The starting design is a 71-residue minibinder set against an RWD domain-containing protein from Hymenolepis diminuta. Every structure and binding outcome here is a computer prediction, not a measurement.

Target sequence: MSLLEFEMVGIKSAIESEDQMQYEYVDDTSSQFVIQRVFARPVTYIFHIPSNYPREIPTFQYIGEEARLVNSVNAFPDTDRTLTRLFLRVIFLDYLRYNIPFPDCFMAIDPIFYLYLQNQYESSTE

Starting binder sequence: GVEEVFIRRVKSISELYSRKKELEKEKNAIVFPLKSLYGSISEEEIEAAKKALIKYAEKKGAKKLYILVLN

Backbone model:
């Protein structure tokens, strides 16, 4: 099992467990992972997976993109540039934007980074 | 609450997946991976994750917590 295959199993399981943003799979190939958030104003997230992943890191695109979202994703420190951590940064901002607690179903796929994201939120709200 | 915590190191993604699948068959057990792509996971990071994962495991009613570490 490749790193990518392992990551996708976890990400899909977490999305299936979550029911507030109502993320849905649109497309899932060796080069792209595409989800749609259905809640509120629907948006499509595209994660581009390089053919030599994990040697090269994935990138992120947002259909209907606002520069503010891209800047906010890039502002999180990234000590480990996996697809999982890019995914978690992107969706964490959805929960933050709508003031919805970040569900603990996402802890299962990367507990260290989940805790990091939670601490950033709690520190900013003092 | 959680009665036992096991931290087990694994050597590969394939071992991580197979060990996780095997351990998830145990009644009252919960299993979490900790992996890093570009470096090793520090002992401080493992300890912080352990504390949070114990709280999570207790909320889910688990008795055993397995943490599978891939460096």
């Amino acid at each position: 099992m490749s790193l990518l295959e392992f990551e996708m199993v976890g990400i899909k399981s977490a999305i299936e467990s979550e029911d507030q943003m109502q993320y849905e799979y649109v497309d899932d190939t060796s080069s792209q992972f595409v989800i749609q958030r259905v809640f509120a104003r629907p948006v499509t997230y595209i994660f581009h997976i390089p053919s030599n992943y994990p040697r090269e890191i994935p990138t992120f695109q947002y259909i209907g993109e606002e520069a503010r979202l891209v800047n906010s994703v890039n502002a999180f420190p990234d000590t480990d540039r996996t697809l999982t951590r890019l995914f978690l940064r992107v969706i964490f901002l959805d929960y933050l934007r709508y003031n919805i607690p970040f569900p603990d179903c996402f802890m299962a796929i990367d507990p260290i980074f989940y805790l990091y994201l939670q601490n950033q939120y709690e520190s900013s709200t003092e | 609450g959680v009665e036992e915590v096991f931290i087990r190191r694994v050597k590969s993604i394939s071992e991580l997946y197979s060990r996780k699948k095997e351990l998830e068959k145990e009644k009252n057990a919960i299993v979490f991976p900790l992996k890093s792509l570009y470096g090793s996971i520090s002992e401080e990071e493992i300890e912080a994750a352990k504390k949070a994962l114990i709280k999570y495991a207790e909320k889910k009613g688990a008795k055993k917590l397995y943490i599978l570490v891939l460096n």

The binder's first helix lays Ile13, Leu16 and Tyr17 around target Phe6. Its second strand and second helix cover the target's hydrophobic Met107, Ala108, Pro111, Ile112 and Leu115, with binder Lys59 forming a salt bridge to target Asp104. Between them, the binder loop from Lys35 to Tyr38 reaches target Leu3, Phe6, Pro54 and Asp80. Each variant alters the baseline, the best binder so far.

Q: Before I put p.Leu16Ile on the order sheet, tell me: does it hurt predicted binding to the target?

A: Yes, predicted binding suffers. Leu16 rests against target Phe6, but with isoleucine the binder cannot be placed reliably. Both residues are hydrophobic, so shape may matter: isoleucine branches closer to the backbone.

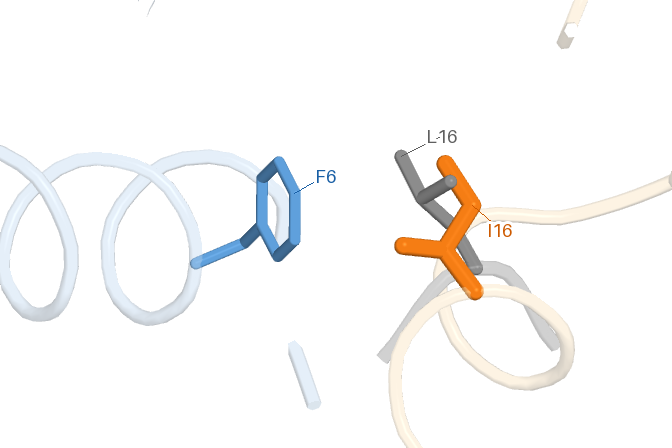
p.Leu16Ile beside target Phe6, with the old side chain gray, the new one orange and the target blue. Throughout, dashed lines are the polar contacts of just the one model drawn; the discussion ignores those that don't recur across predictions.

Q: Is p.Leu34Tyr/p.Ala52Leu expected to be deleterious to binding?

A: No, it is predicted to be neutral. Tyr34 keeps target Ile112, trades Pro111 for Asp110 and hydrogen-bonds to Arg85. Leu52 extends beyond target Leu115 to Met107, Pro111 and Tyr114. Meanwhile, the first helix loses some hold on target Met1 and Phe6, perhaps cancelling those gains.

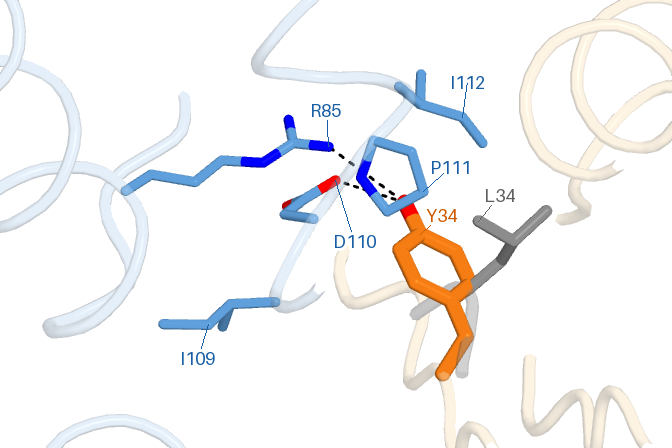
p.Leu34Tyr with target Arg85, Asp110, Pro111 and Ile112.

Q: Does p.Glu45Arg/p.Ala48Gly weaken or strengthen the modelled association?

A: It greatly weakens the modelled association. Glu45 originally meets target Ile112 and Ala48 grazes Leu115; afterwards, no dependable arrangement emerges. Reversing a charge or loosening the helix with glycine could be responsible, but the pair cannot be separated.

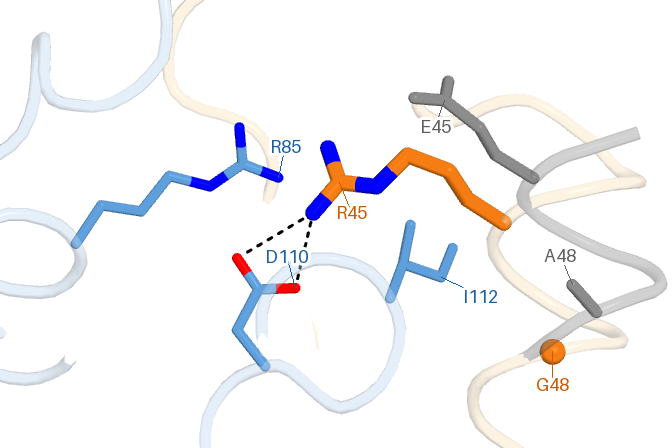
p.Glu45Arg/p.Ala48Gly near target Arg85, Asp110 and Ile112.

Q: Does p.Lys35Tyr leave the predicted affinity intact?

A: No, predicted affinity actually increases. Lys35 touches target Leu3 and Phe6, while Tyr35 touches only Phe6, so the contacts alone do not explain the gain. An aromatic ring may suit this hydrophobic patch better than a charged chain. This variant becomes the baseline.

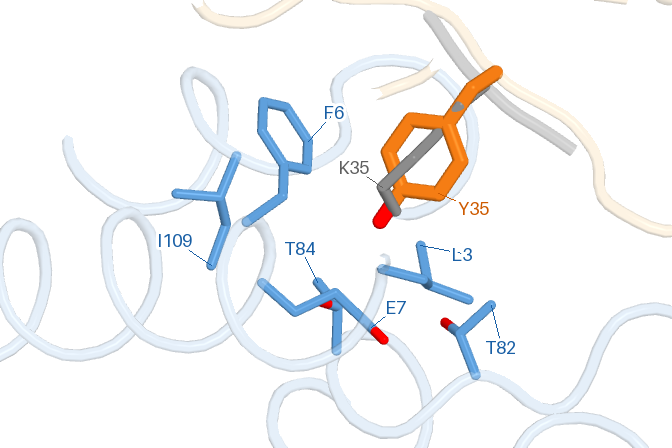
p.Lys35Tyr with target Leu3, Phe6, Glu7 and Thr84.

Q: Before I order p.Tyr56Gly, does the prediction say it hurts binding?

A: Yes, predicted binding suffers badly. Tyr56 lies against target Asp104 and Met107, whereas glycine makes no lasting contact. Binder Tyr38 also loses its hydrogen bond to the backbone of target Pro54. Removing the side chain probably leaves a gap and may destabilize the helix.

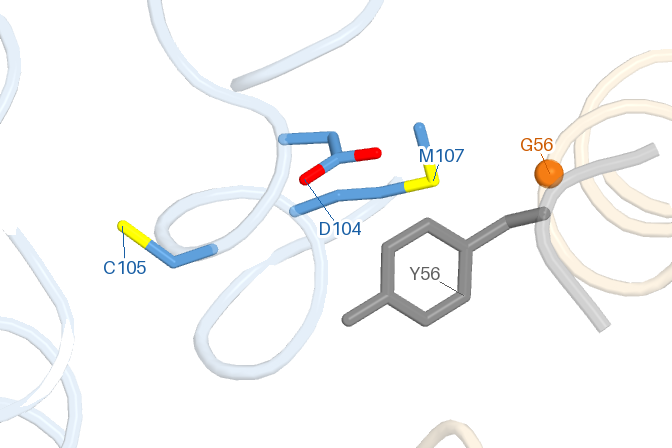
p.Tyr56Gly near target Asp104 and Met107.

Q: Is p.Leu34Met/p.Tyr56Gln deleterious to computed binding?

A: No, it computes as neutral. Met34 retains target Ile112 but gives up Pro111. Gln56 preserves both of the tyrosine's contacts and adds a hydrogen bond to target Asp104. At least in this pairing, position 56 seems to need reach more than an aromatic ring.

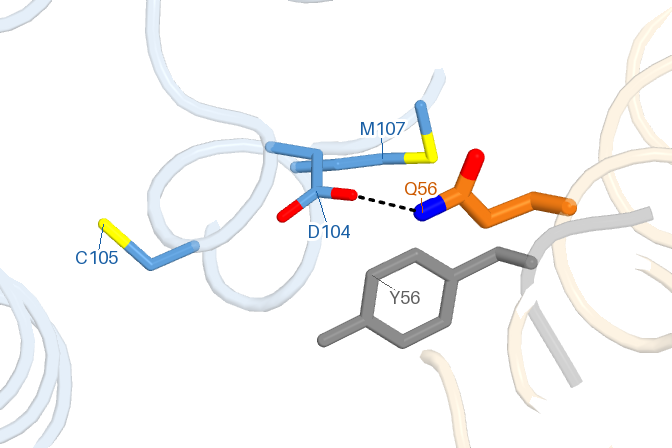
p.Tyr56Gln near target Asp104 and Met107.

Q: Should we expect p.Ile13Tyr/p.Ala52Ile to weaken or strengthen the association?

A: Expect it to weaken. Tyr13 adds target Met1 and Ser2 to the Leu3 and Phe6 that isoleucine touches, and Ile52 meets target Leu115 as alanine does. Binder Tyr38 loses its bond to target Pro54. Extra bulk may shift the binder, though neither substitution can be singled out.

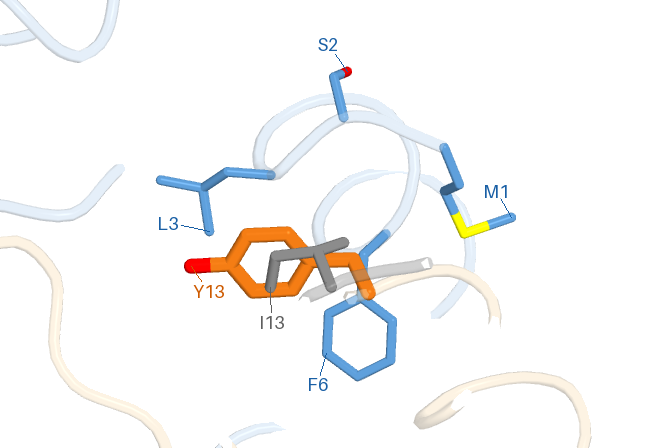
p.Ile13Tyr with target Met1, Ser2, Leu3 and Phe6.

Q: Does p.Glu45Trp leave the modelled affinity intact?

A: No, modelled affinity drops. Glu45 only brushes target Ile112 in this baseline, and tryptophan settles against it, but the bond from binder Tyr38 to target Pro54 disappears. The large ring may gain local contact at the expense of fit elsewhere.

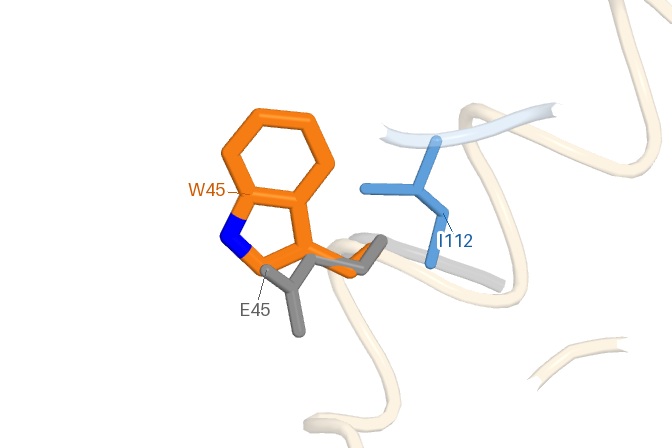
p.Glu45Trp beside target Ile112.

Q: Before p.Leu37Met goes on the order sheet, is it predicted to hurt binding?

A: No, the prediction is essentially neutral. Methionine loses target Pro54 but keeps Leu3, Thr82 and the backbone hydrogen bond to Asp80. A similarly sized hydrophobic side chain apparently does much the same job.

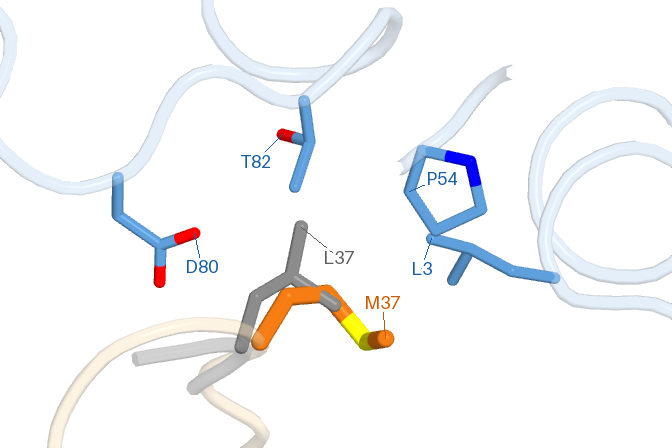
p.Leu37Met among target Leu3, Pro54, Asp80 and Thr82.

Q: Is p.Ala52Gly deleterious to predicted binding?

A: No, it is predicted to be neutral. Contact with target Leu115 fades, and binder Ile41 leaves target Ile112, while binder Tyr35 picks up target Leu3. The alanine methyl group seems to contribute little.

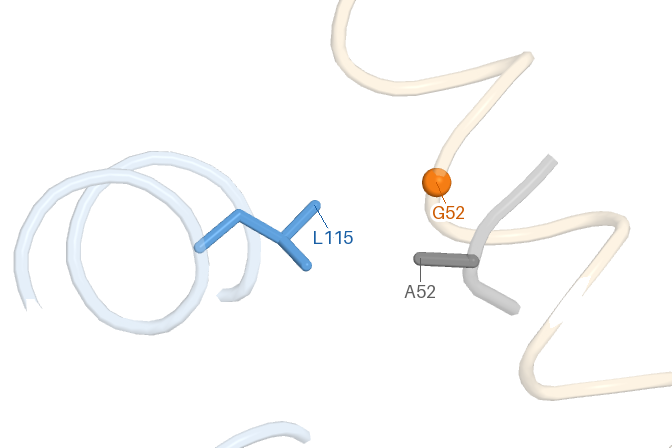
p.Ala52Gly beside target Leu115.

Q: Does p.Leu16Ala/p.Tyr35Phe weaken or strengthen the computed association?

A: It weakens the computed association. Ala16 no longer holds target Phe6. Phe35 keeps Phe6 and adds target Leu3, but lacks tyrosine's hydroxyl. Losing the leucine is a plausible cause, although either substitution could contribute.

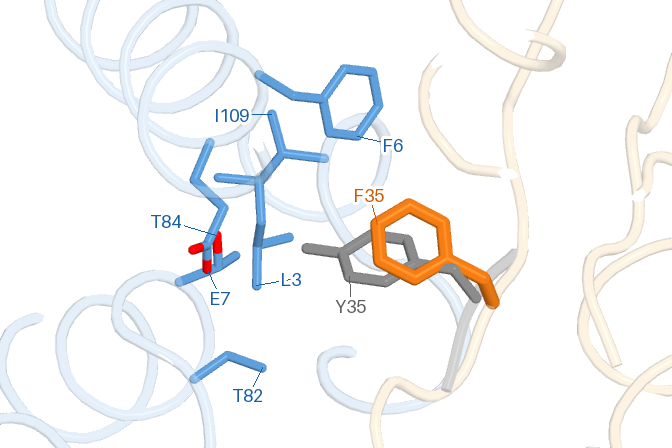
p.Tyr35Phe with target Leu3, Phe6, Glu7 and Thr84.

Q: Does p.Pro33Gly leave the expected affinity intact?

A: Yes, expected affinity is essentially intact. Pro33 contacts target Phe6, whereas glycine merely skims target Pro111. Binder Tyr35 gains target Leu3 and binder Ala52 gains target Met107, which may compensate.

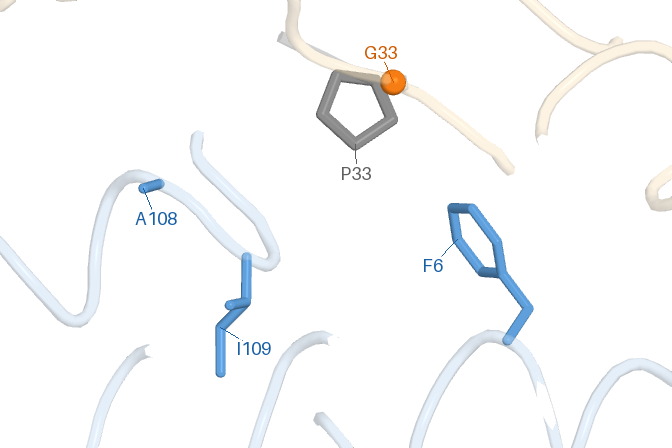
p.Pro33Gly near target Phe6, Ala108 and Ile109.

Q: Before I order p.Tyr17Asn, tell me: does it hurt modelled binding?

A: No, modelled binding is about the same. The smaller, polar asparagine still reaches target Met1 and Phe6, suggesting that the ring is dispensable here.

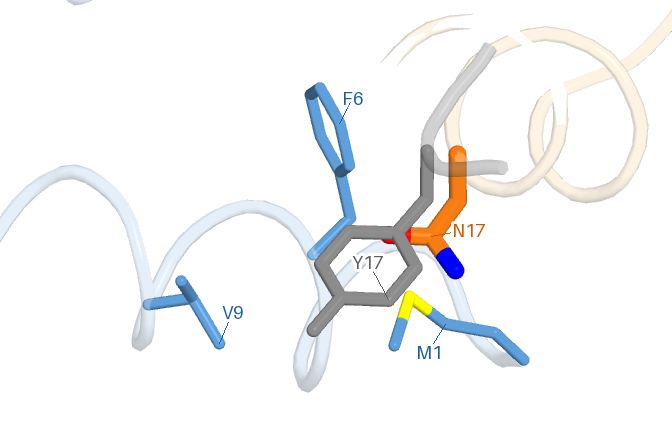
p.Tyr17Asn with target Met1, Phe6 and Val9.

Q: Is p.Ala48Glu predicted to be deleterious to binding?

A: No, the prediction is neutral. Ala48 has only glancing contact with target Leu115, and glutamate finds no consistent partner. This position probably lies far enough outside the interface to accept a charge.

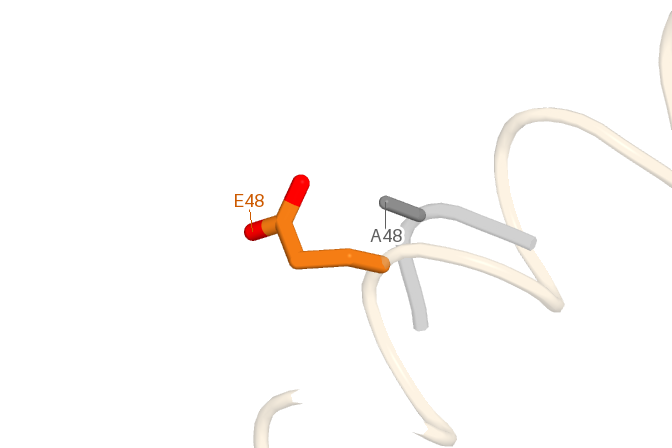
p.Ala48Glu, with no target residue close enough to be drawn.

Q: Does p.Ile13Trp/p.Tyr17Trp weaken or strengthen the predicted association?

A: It weakens the predicted association. Trp13 keeps target Leu3 and Phe6, while Trp17 keeps Met1 and Phe6 and adds Val9. The contacts do not account for the decline, though two large rings one helical turn apart may crowd the site.

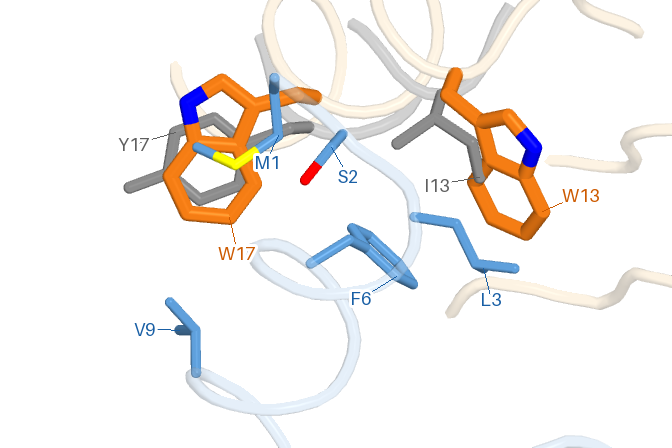
p.Ile13Trp/p.Tyr17Trp with target Met1, Leu3, Phe6 and Val9.

Q: Does p.Leu16His/p.Leu37Met leave the computed affinity intact?

A: No, computed affinity drops. His16 still meets target Phe6, but binder Tyr17 loses it. Met37 again gives up only target Pro54. Because p.Leu37Met is neutral alone, histidine is the likelier cause, perhaps being too polar or too flat to replace leucine.

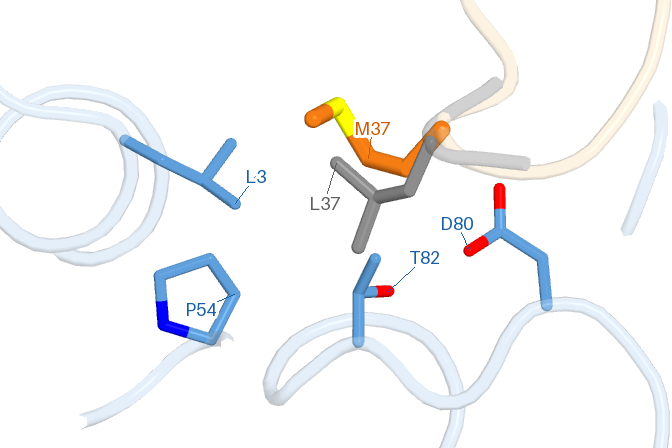
p.Leu37Met with target Leu3, Pro54, Asp80 and Thr82.

Q: Before I put p.Phe32Ile/p.Tyr38Lys on the order sheet, does it hurt predicted binding?

A: No, it actually helps predicted binding greatly. Ile32 touches target Ala108 and Pro111, where the baseline's phenylalanine reaches only Ala108. Lys38 stays against target Asp80 and exchanges the Pro54 hydrogen bond for a salt bridge to Asp78 and a hydrogen bond to the Thr79 backbone. Binder Tyr35 gains target Leu3, binder Ala52 gains target Met107, and binder Tyr56 moves from target Met107 to Ala108. A positive charge plausibly suits this acidic loop, but the credit belongs to the pair, which is carried forward.

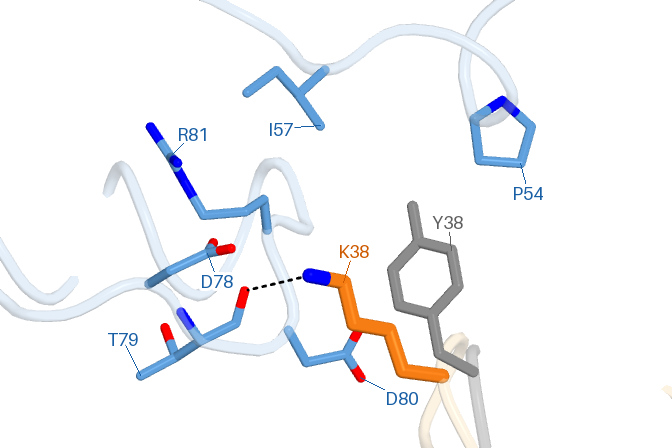
p.Tyr38Lys with target Pro54, Asp78, Thr79 and Asp80.

The best design overall is p.Phe32Ile/p.Lys35Tyr/p.Tyr38Lys, with a confidently modelled interface and far better predicted binding than the start. In this complex, binder Tyr35 also touches target Glu7 and hydrogen-bonds to Thr84.

Final binder sequence: GVEEVFIRRVKSISELYSRKKELEKEKNAIVIPLYSLKGSISEEEIEAAKKALIKYAEKKGAKKLYILVLN

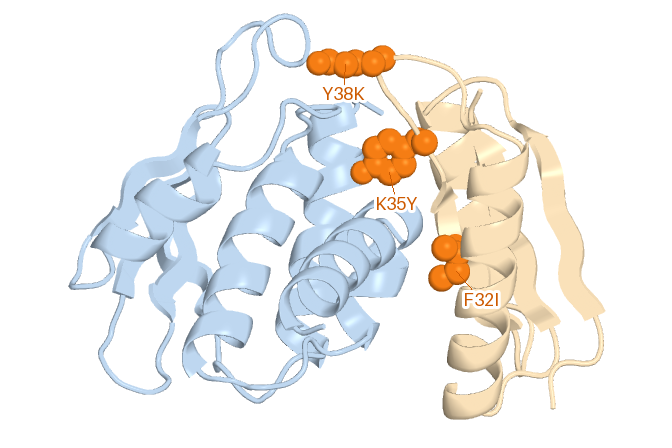
The final complex, with the target pale blue, the binder pale orange and the changed side chains as orange spheres.

Around target Leu3 and Phe6, the predictions favor moderately sized hydrophobic residues, Ile13 and especially Leu16, together with tyrosine at binder position 35. At the target's acidic Asp78 to Asp80 loop, they favor Lys38, introduced alongside Ile32, which covers target Ala108 and Pro111. Leucine or methionine serves at position 37, and position 56 appears to need a side chain that reaches target Asp104, such as tyrosine or glutamine. Binder Ser14, Ser36, Leu53 and Lys59 also make contacts in the final design, but their importance is untested.

Binder positions 17, 33, 48 and 52 each tolerate at least one substitution on their own. The predictions argue against glycine at 56, replacing Leu16, tryptophan at 45, and the combination of Arg45 with Gly48. Both variants with a large ring at 13 also fare worse, although each carries a second substitution. Here, extra bulk and extra contacts do not reliably improve predicted binding.